The site on 7,8-dihydroneopterin aldolase from Alteromonadaceae poses a mixed chemical problem. Its helices and loops set acidic and basic side chains beside nonpolar ones, so a binder must cover greasy surface without stranding charges away from water. The binder here is a nanobody, with residues numbered sequentially along each chain rather than by an antibody scheme.

Target sequence: MQQIFIEGLSVPTLIGVYDWERTQQTILIMDLLIDADLTQAMTSDDVNHTIDYAAVAECVKEIGAATSFELLEALSKAIVDALCARFPVQKLVLKIEKPGILPDAQKVGIQITHEVRA

Starting nanobody: QGQLVESGGGLVQPGGSLRLSCADAGDNFSSYVNAWYRQAPGKERELVARIFVNGATNYADFVKGRFTISRDNAKSTLYLQMNSLKPEDTAMYYCARLSPYPVGLEYWGQGTRVTVSA

Co-folded model of the target and the binder:
């Protein structure tokens, strides 16, 4: 079992319940940790045998651009569903940070863990 | 016109087997995620199985080892071997094709009917 990670991915999206949030995109910061069986790629050196992290990042950004959810929970489910449909993910940890929303905290956000049943 | 053509459906008794096929006339068969979905009368379409670009597979919980997805890249054909069929498996079965990204781009076949009854 191997892991791919993407940290600090900037994802513009229309997110939040307040009127001012509905009129402009917010840049969310996302971390992804992906468990997958990449043993074939380790010996073949073939991109078709791994998970292409550039493709993962583009998929996430496209979801952000195409959606206008109010809740981080709904956005996170859409991202998880899309990644699990397109990449051979066994486990995904997705952390979504919304900077600057709470005065006494640097960031707020959610973190979800999704495991694909074997 | 669709590029995906399913075949192999039919009437079978409980406990029986069927092998579904899906011919893909499009280019670059090996570059897609392929899947089987099913839809029973009055129900929403649900995932049965997926096979990813790297050859990894996943299955819906209800499959429980009874079905096996596979593909032959040289023949551009997707297969579903269905064993130990139950009346609950009665549905229209569809093959699908989607790229690793972008989100929402899917192609579907017309479906092949599977009926499991005494």
């Amino acid at each position: 079992m191997q892991q791919i990670f993407i940290e600090g991915l900037s994802v513009p999206t229309l997110i939040g319940v307040y009127d001012w949030e509905r009129t402009q995109q917010t840049i969310l910061i996302m971390d992804l940790l992906i468990d997958a069986d990449l043993t074939q790629a380790m010996t073949s050196d073939d991109v078709n045998h791994t998970i292409d992290y550039a493709a993962v990042a583009e998929c996430v950004k496209e979801i952000g651009a195409a959606t206008s959810f109010e809740l981080l929970e709904a956005l996170s489910k859409a991202i998880v569903d899309a990644l699990c449909a397109r990449f051979p993910v066994q486990k995904l940890v997705l952390k979504i940070e919304k900077p600057g929303i709470l005065p006494d905290a640097q960031k707020v956000g959610i973190q979800i863990t999704h495991e694909v049943r074997a | 016109q669709g590029q995906l053509v399913e075949s192999g459906g039919g009437l079978v008794q409980p406990g029986g087997s069927l092998r579904l096929s899906c011919a893909d006339a499009g280019d670059n068969f090996s570059s897609y995620v392929n899947a089987w979905y099913r839809q029973a009368p009055g129900k929403e379409r649900e995932l049965v199985a997926r096979i990813f670009v790297n050859g990894a597979t996943n299955y819906a919980d209800f499959v429980k080892g009874r079905f096996t997805i596979s593909r032959d890249n040289a023949k551009s054909t997707l297969y579903l071997q269905m064993n130990s069929l139950k009346p609950e498996d009665t549905a229209m079965y569809y093959c699908a094709r989607l790229s690793p990204y972008p989100v929402g781009l899917e192609y579907w076949g017309q479906g092949t009917r599977v009926t499991v009854s005494a």

Every structure and binding outcome below is computed, and none has been measured.

## Design 1

What does F52T+Y101W+V103W+L105E do to the starting nanobody? It ranks lower, and the start remains the running best. Neither molecule can be placed reliably on the target, so contacts cannot explain the difference.

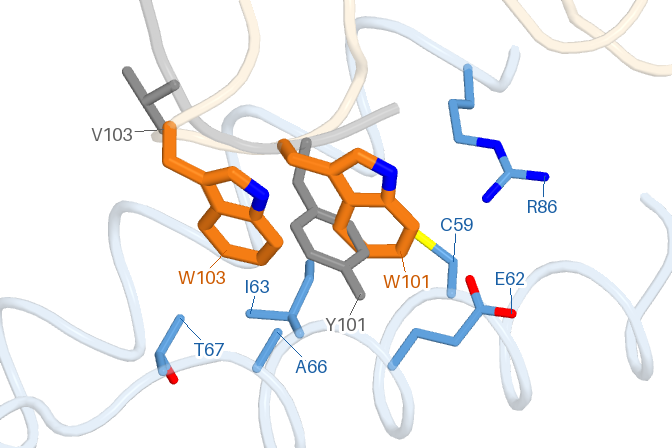
Y101W+V103W near target Cys59, Glu62 and Arg86, with the old binder laid onto the new pose, old side chains gray, new ones orange and target residues blue. Only one of the repeated predictions is pictured each time, with dashes for its possible hydrogen bonds; only those that persist from model to model count as bonds in the text.

## Design 2

How does V103P fare in CDR3? The predicted effect is positive, and the swap is kept. The nanobody now has a credible pose, with its Pro103 brushing target Glu62 and Arg86. With so little contact, the benefit may come from proline restricting the loop's shape.

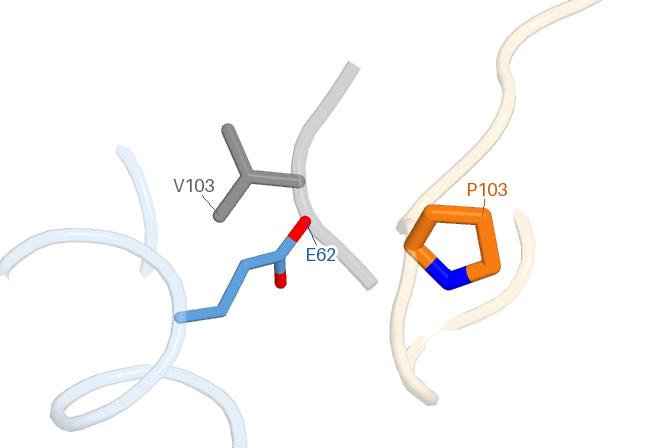
V103P beside target Glu62, with the old binder overlaid on the new pose.

## Design 3

What follows from adding V33T+Y101R? The pair is expected to reduce affinity and is dropped. In CDR1, Val33 packs against target Arg86, whereas Thr33 hydrogen-bonds to its backbone, and binder Arg50 gains a bond to the backbone of target Ala85. In CDR3, however, Tyr101's hydrogen bond to target Asp52 and packing on Ala55 give way to an arginine with no steady partner, a loss that may outweigh those gains.

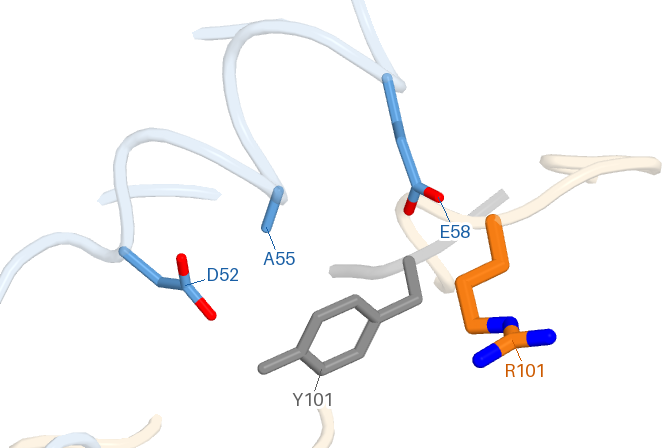
Y101R with target Asp52, Ala55 and Glu58.

## Design 4

And P100V+Y101R? This pair ranks higher and becomes the running best. Binder Val100 rests against target Arg86 and Phe87 as the proline did, while Arg101 trades the tyrosine's contacts for a salt bridge with target Glu58. Removing the proline may let the arginine reach that acid, though neither swap is tested alone.

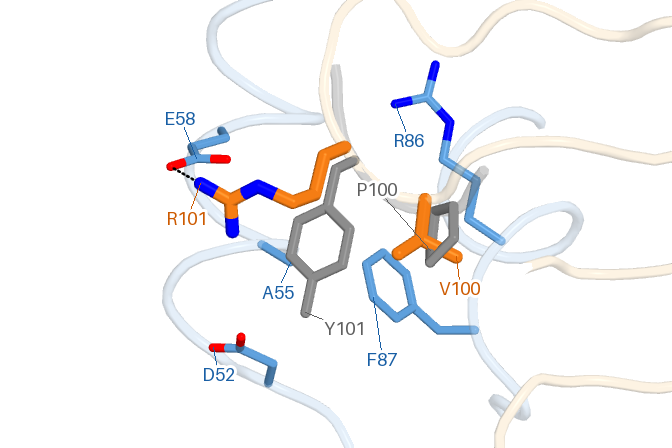
P100V+Y101R among target Asp52, Glu58, Arg86 and Phe87.

## Design 5

Where does N58Q+P102S rank? About level with the running best, which stays. In CDR2, position 58 remains at the fringe, near target Val116. Ser102 gives up the proline's packing on target Glu58 and Glu62, but binder Arg50 and Ser99 gain hydrogen bonds to target Ala85 and Arg86, perhaps in compensation.

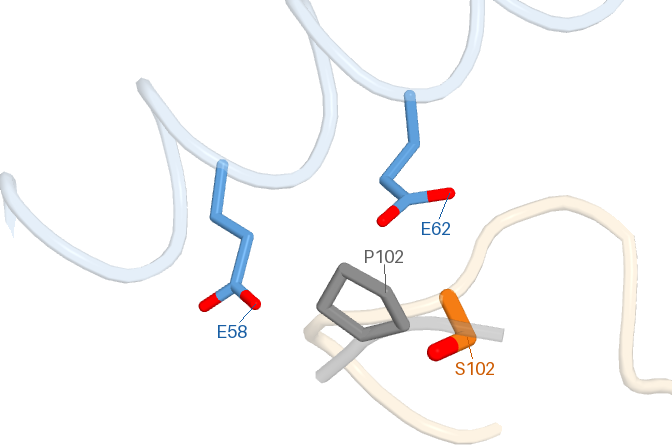
P102S beside target Glu58 and Glu62.

## Design 6

What about S31R+R101K+P102S+P103V? The set is computed to be unfavorable. Binder Val103 gains packing on target Cys59, Ile63 and Arg86, but Lys101 does not keep the salt bridge to target Glu58, and binder position 31 stays out of contact. Lysine's shorter reach and smaller charged group may be part of the cost.

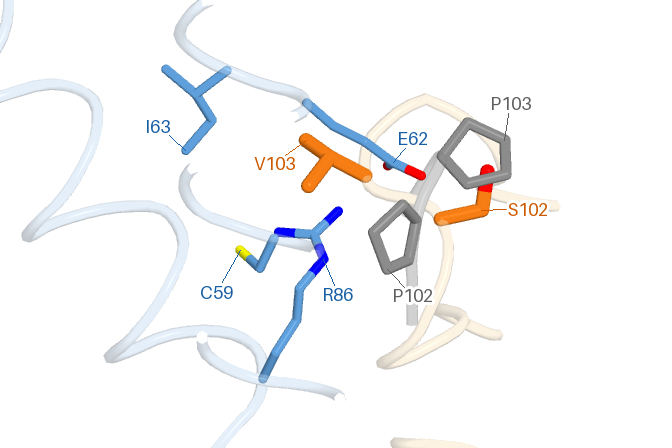
P102S+P103V near target Cys59, Glu62, Ile63 and Arg86, with the old binder overlaid on the new pose.

## Design 7

How does V33T+N58Q+S99P compare? It ranks lower. Binder Thr33 and Pro99 both gain hydrogen bonds to target Arg86, and Gln58 stays peripheral, but binder Val100 loses its packing on that arginine. Extra hydrogen bonds apparently need not make a better fit.

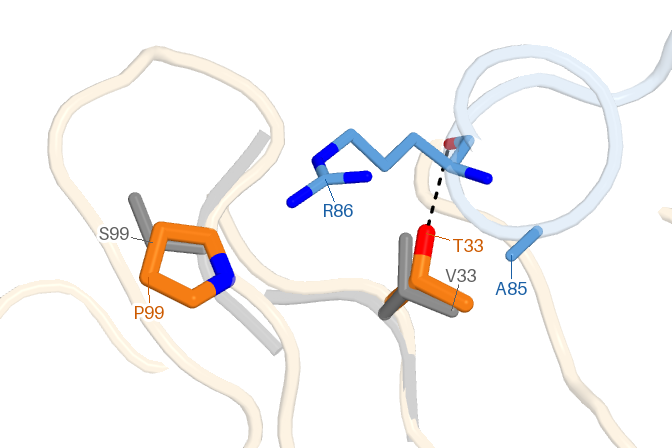
V33T+S99P with target Ala85 and Arg86.

## Design 8

What comes of F52M+N54I+P103Y+G104H? The predicted effect is strongly negative, and no reliable pose remains. Beforehand, CDR2's Phe52 lies against target Arg86, Phe87 and Pro88, its Asn54 meets target His49, and the two CDR3 residues only graze the surface. Any of the four swaps could contribute.

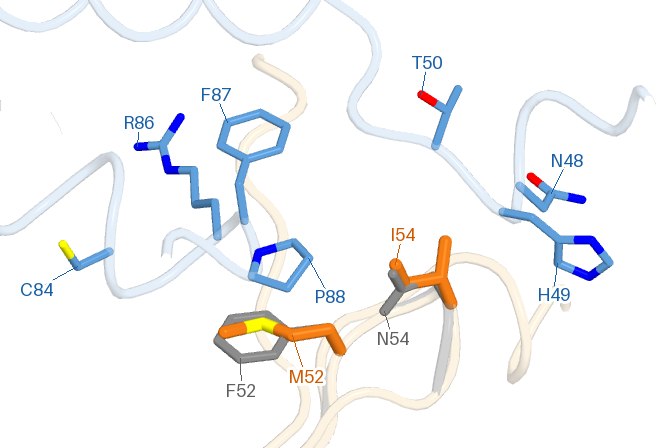
F52M+N54I placed on the earlier pose, near target His49, Arg86, Phe87 and Pro88.

## Design 9

What does F52V do alone? It is expected to reduce affinity sharply, and the nanobody no longer docks convincingly. A short, branched valine probably cannot span target Arg86, Phe87 and Pro88 as the flat ring does.

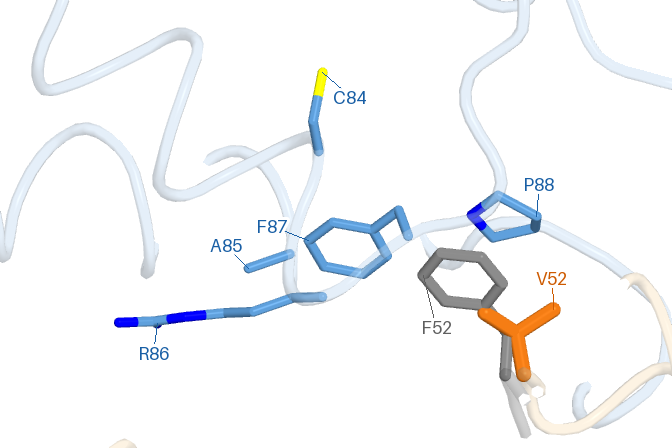
F52V placed on the earlier pose, beside target Arg86, Phe87 and Pro88.

## Design 10

How does V33G+P103A turn out? It ranks far lower, with no dependable pose. Glycine removes the binder side chain that leans on target Arg86, and alanine replaces the proline skimming target Glu62. Both swaps free the backbone, so looser loops are a plausible cause.

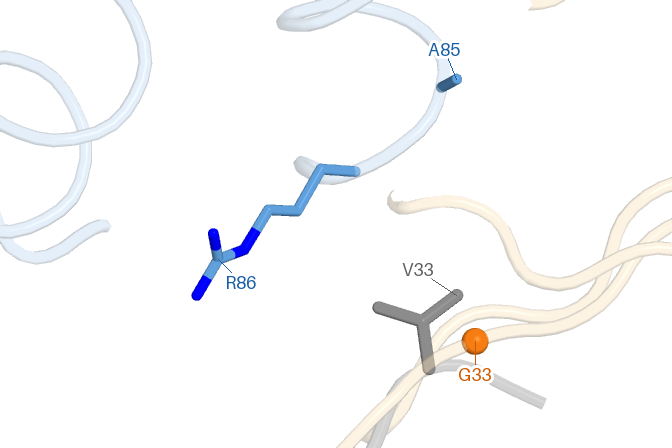
V33G with target Ala85 and Arg86.

## Design 11

What about F52M by itself? It is predicted to be very harmful, again leaving the pose unresolved. Methionine is nonpolar and nearly as large as phenylalanine, which suggests that the target patch from Arg86 to Pro88 needs the ring's rigid shape as well as its greasiness.

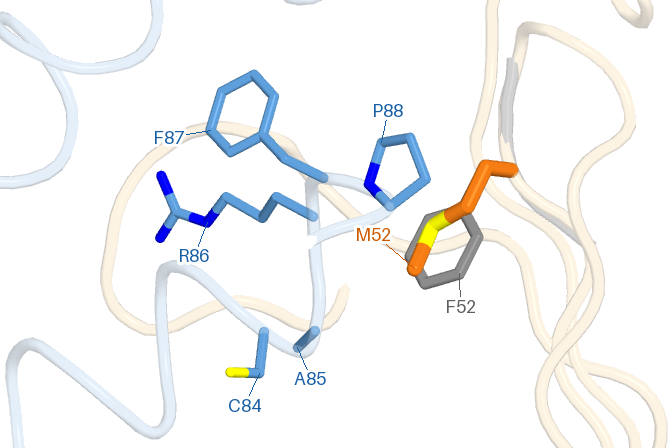
F52M placed on the earlier pose, beside target Arg86, Phe87 and Pro88.

## Design 12

What is the effect of R50F+N54Q+P102N? It is computed to be highly unfavorable. All three original residues pack against the target: Arg50 on Ala85, Asn54 on His49, and Pro102 on Glu58 and Glu62. The variant has no trustworthy pose, and the swaps cannot be judged separately.

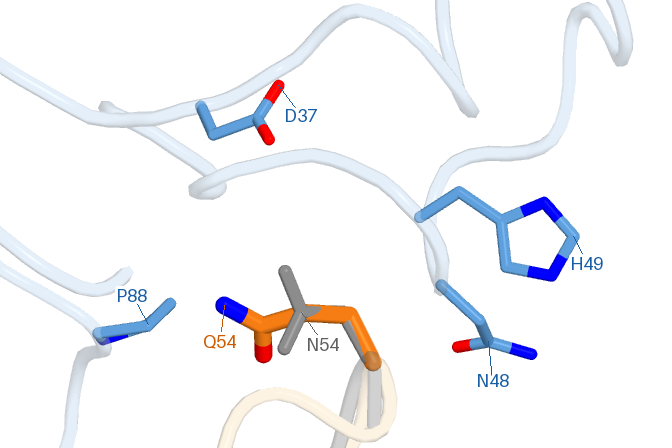
N54Q placed on the earlier pose, near target Asn48, His49 and Pro88.

## Design 13

How does V33L fare? The predicted effect is negative. Leucine still packs against target Arg86, but binder Leu98 loses its hold on target Ala85 and Arg86. The larger side chain may crowd its neighbor out.

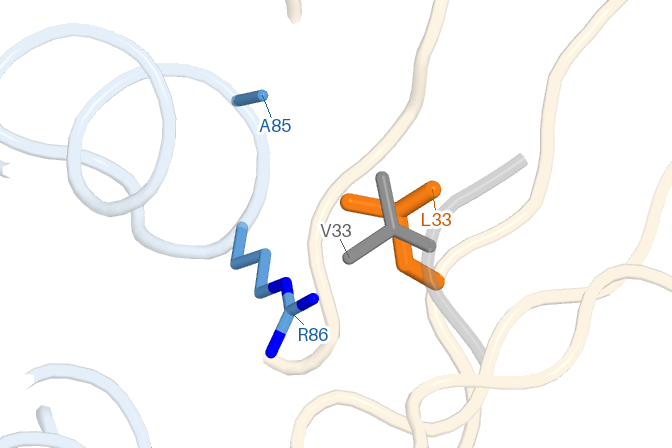
V33L with target Ala85 and Arg86.

## Design 14

And L98Q, in CDR3? It is predicted to be harmless but brings no gain, so leucine stays. Glutamine only skims target Ala85 and Arg86, where leucine packs, while binder Arg101 picks up contact with target Ala55. Close packing at binder position 98 seems dispensable.

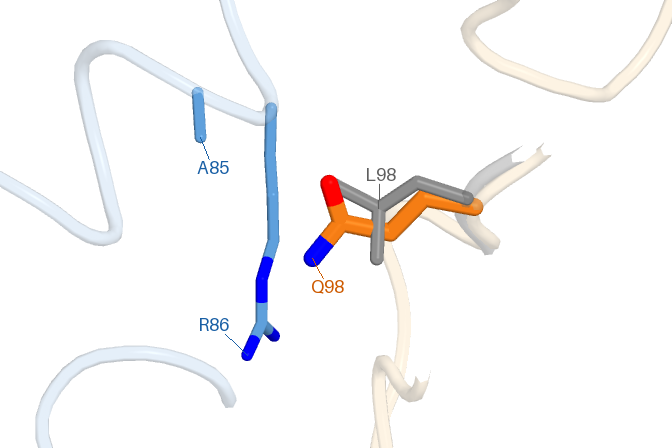
L98Q with target Ala85 and Arg86.

## Design 15

What happens with V53D, in CDR2? It ranks far lower and loses any convincing pose. Binder Val53 sits against target Asn48, and an aspartate there would probably have to shed water without a positive partner to repay the cost.

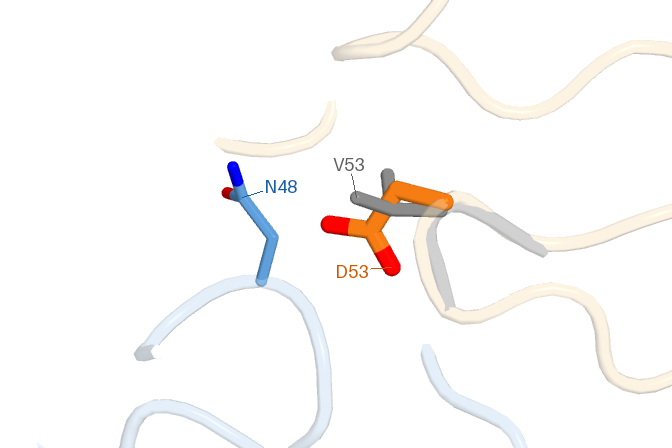
V53D placed on the earlier pose, beside target Asn48.

## Design 16

Where does V33T+N58Q+P102S land? It is expected to enhance affinity and replaces design 4 as the running best. Binder Thr33 keeps valine's packing on target Arg86 and adds a hydrogen bond to its backbone, while Gln58 and Ser102 touch the target only lightly. Binder Ser99 also bonds to Arg86, and Arg101 packs on target Ala55 and Glu58.

Only V33T separates this from design 5, so the valine-shaped side chain with a hydroxyl earns credit here. Designs 3 and 7 show that it does not guarantee a gain.

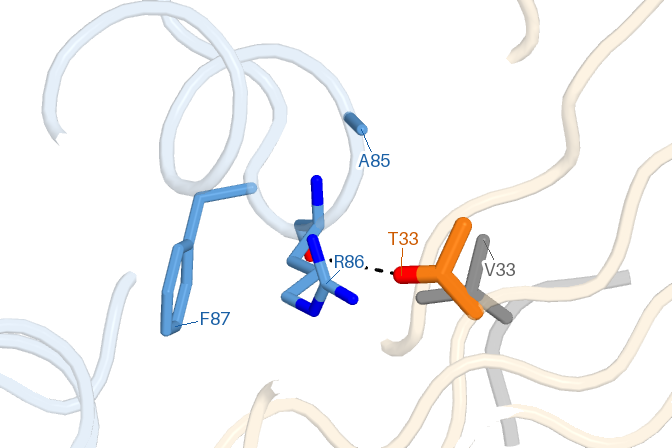
V33T with target Ala85, Arg86 and Phe87.

## Design 17

What does Y32D+G104S change? The predicted effect is neutral, and the pair is not kept. Binder position 32 has no lasting contact either way. Ser104 gains a backbone hydrogen bond to target Glu62 that glycine lacks, without moving the ranking.

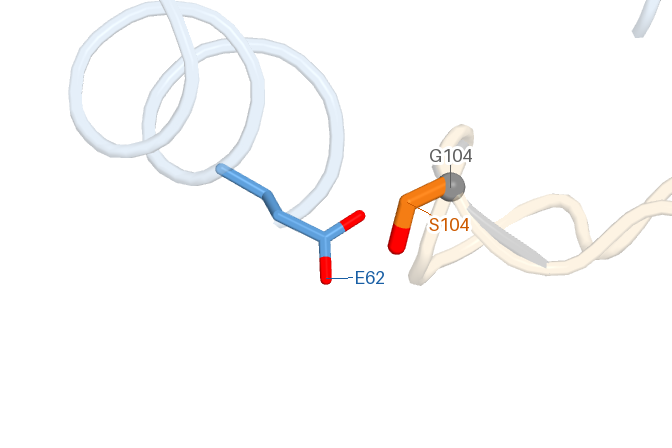
G104S beside target Glu62.

## Design 18

How does S99P do alone? It is computed to be strongly unfavorable. Binder position 99 loses its backbone hydrogen bond to target Arg86, and binder Thr33, Leu98 and Val100 all stop packing on that arginine. Proline may force a bend that disturbs the whole cluster.

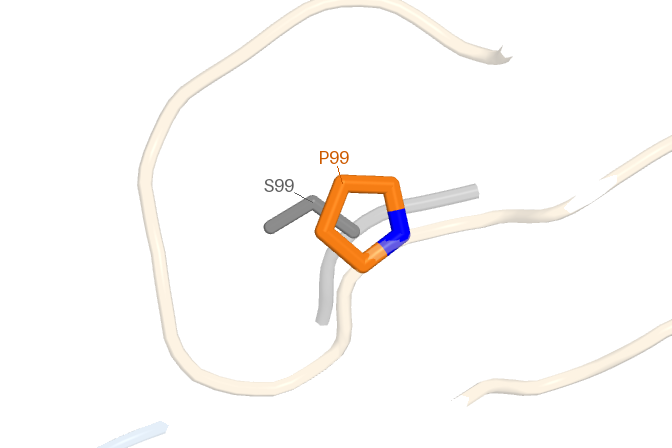
S99P, with no target residue near enough to draw.

## Design 19

What about N28G+Y32D+S99P+G104S? The combination is predicted to be helpful and is kept. Binder positions 28 and 32 remain without steady contacts. Pro99 now preserves the backbone bond to target Arg86, Ser104 bonds to target Glu62 through both backbone and side chain, and binder Ala56 settles against target Pro88. Given designs 17 and 18, the swaps probably depend on one another, although N28G is never tested alone.

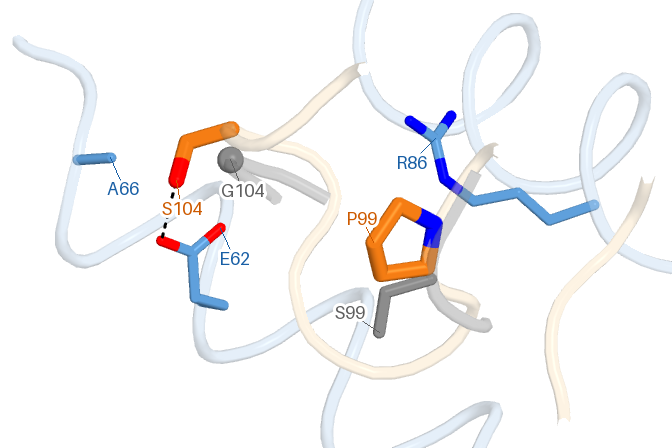
S99P+G104S with target Glu62, Ala66 and Arg86.

## The resulting nanobody

Design 19 is the overall best, carrying N28G+Y32D+V33T+N58Q+S99P+P100V+Y101R+P102S+V103P+G104S. It ranks far higher than the start, though its interface is predicted with only moderate confidence.

Final sequence: QGQLVESGGGLVQPGGSLRLSCADAGDGFSSDTNAWYRQAPGKERELVARIFVNGATQYADFVKGRFTISRDNAKSTLYLQMNSLKPEDTAMYYCARLPVRSPSLEYWGQGTRVTVSA

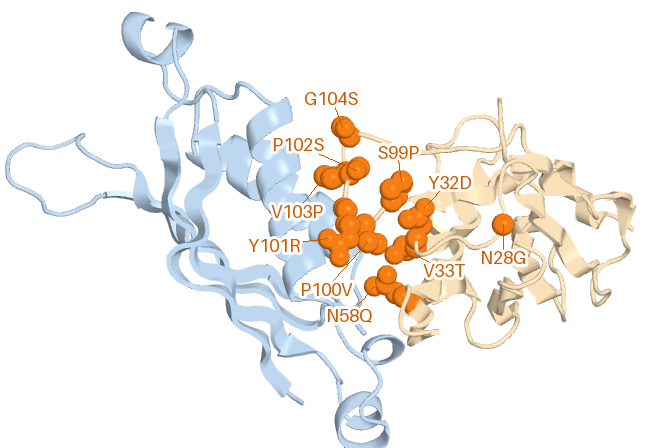
The final complex, with the target pale blue, the binder pale orange and side chains that differ from the start as orange spheres.

What does this target want from a binder? The predictions favor surrounding target Arg86. Binder Thr33, Phe52, Leu98, Val100 and Pro103 pack against it, Thr33, Pro99 and Pro103 hydrogen-bond to it, and Glu106 pairs with its charge. Within that cluster, they prefer phenylalanine at 52, a compact branched residue at 33 and proline at 103, while 98 tolerates glutamine.

Around this center, they favor complementary polar groups: binder Arg101 for target Asp52 and Glu58, and binder Ser104 for target Glu62, with framework Asp61 also meeting target Arg117. They argue against valine or methionine at binder position 52, an acid at 53 and extra bulk at 33. Proline at 99 is best avoided on its own, since it is favored only alongside the other swaps of design 19.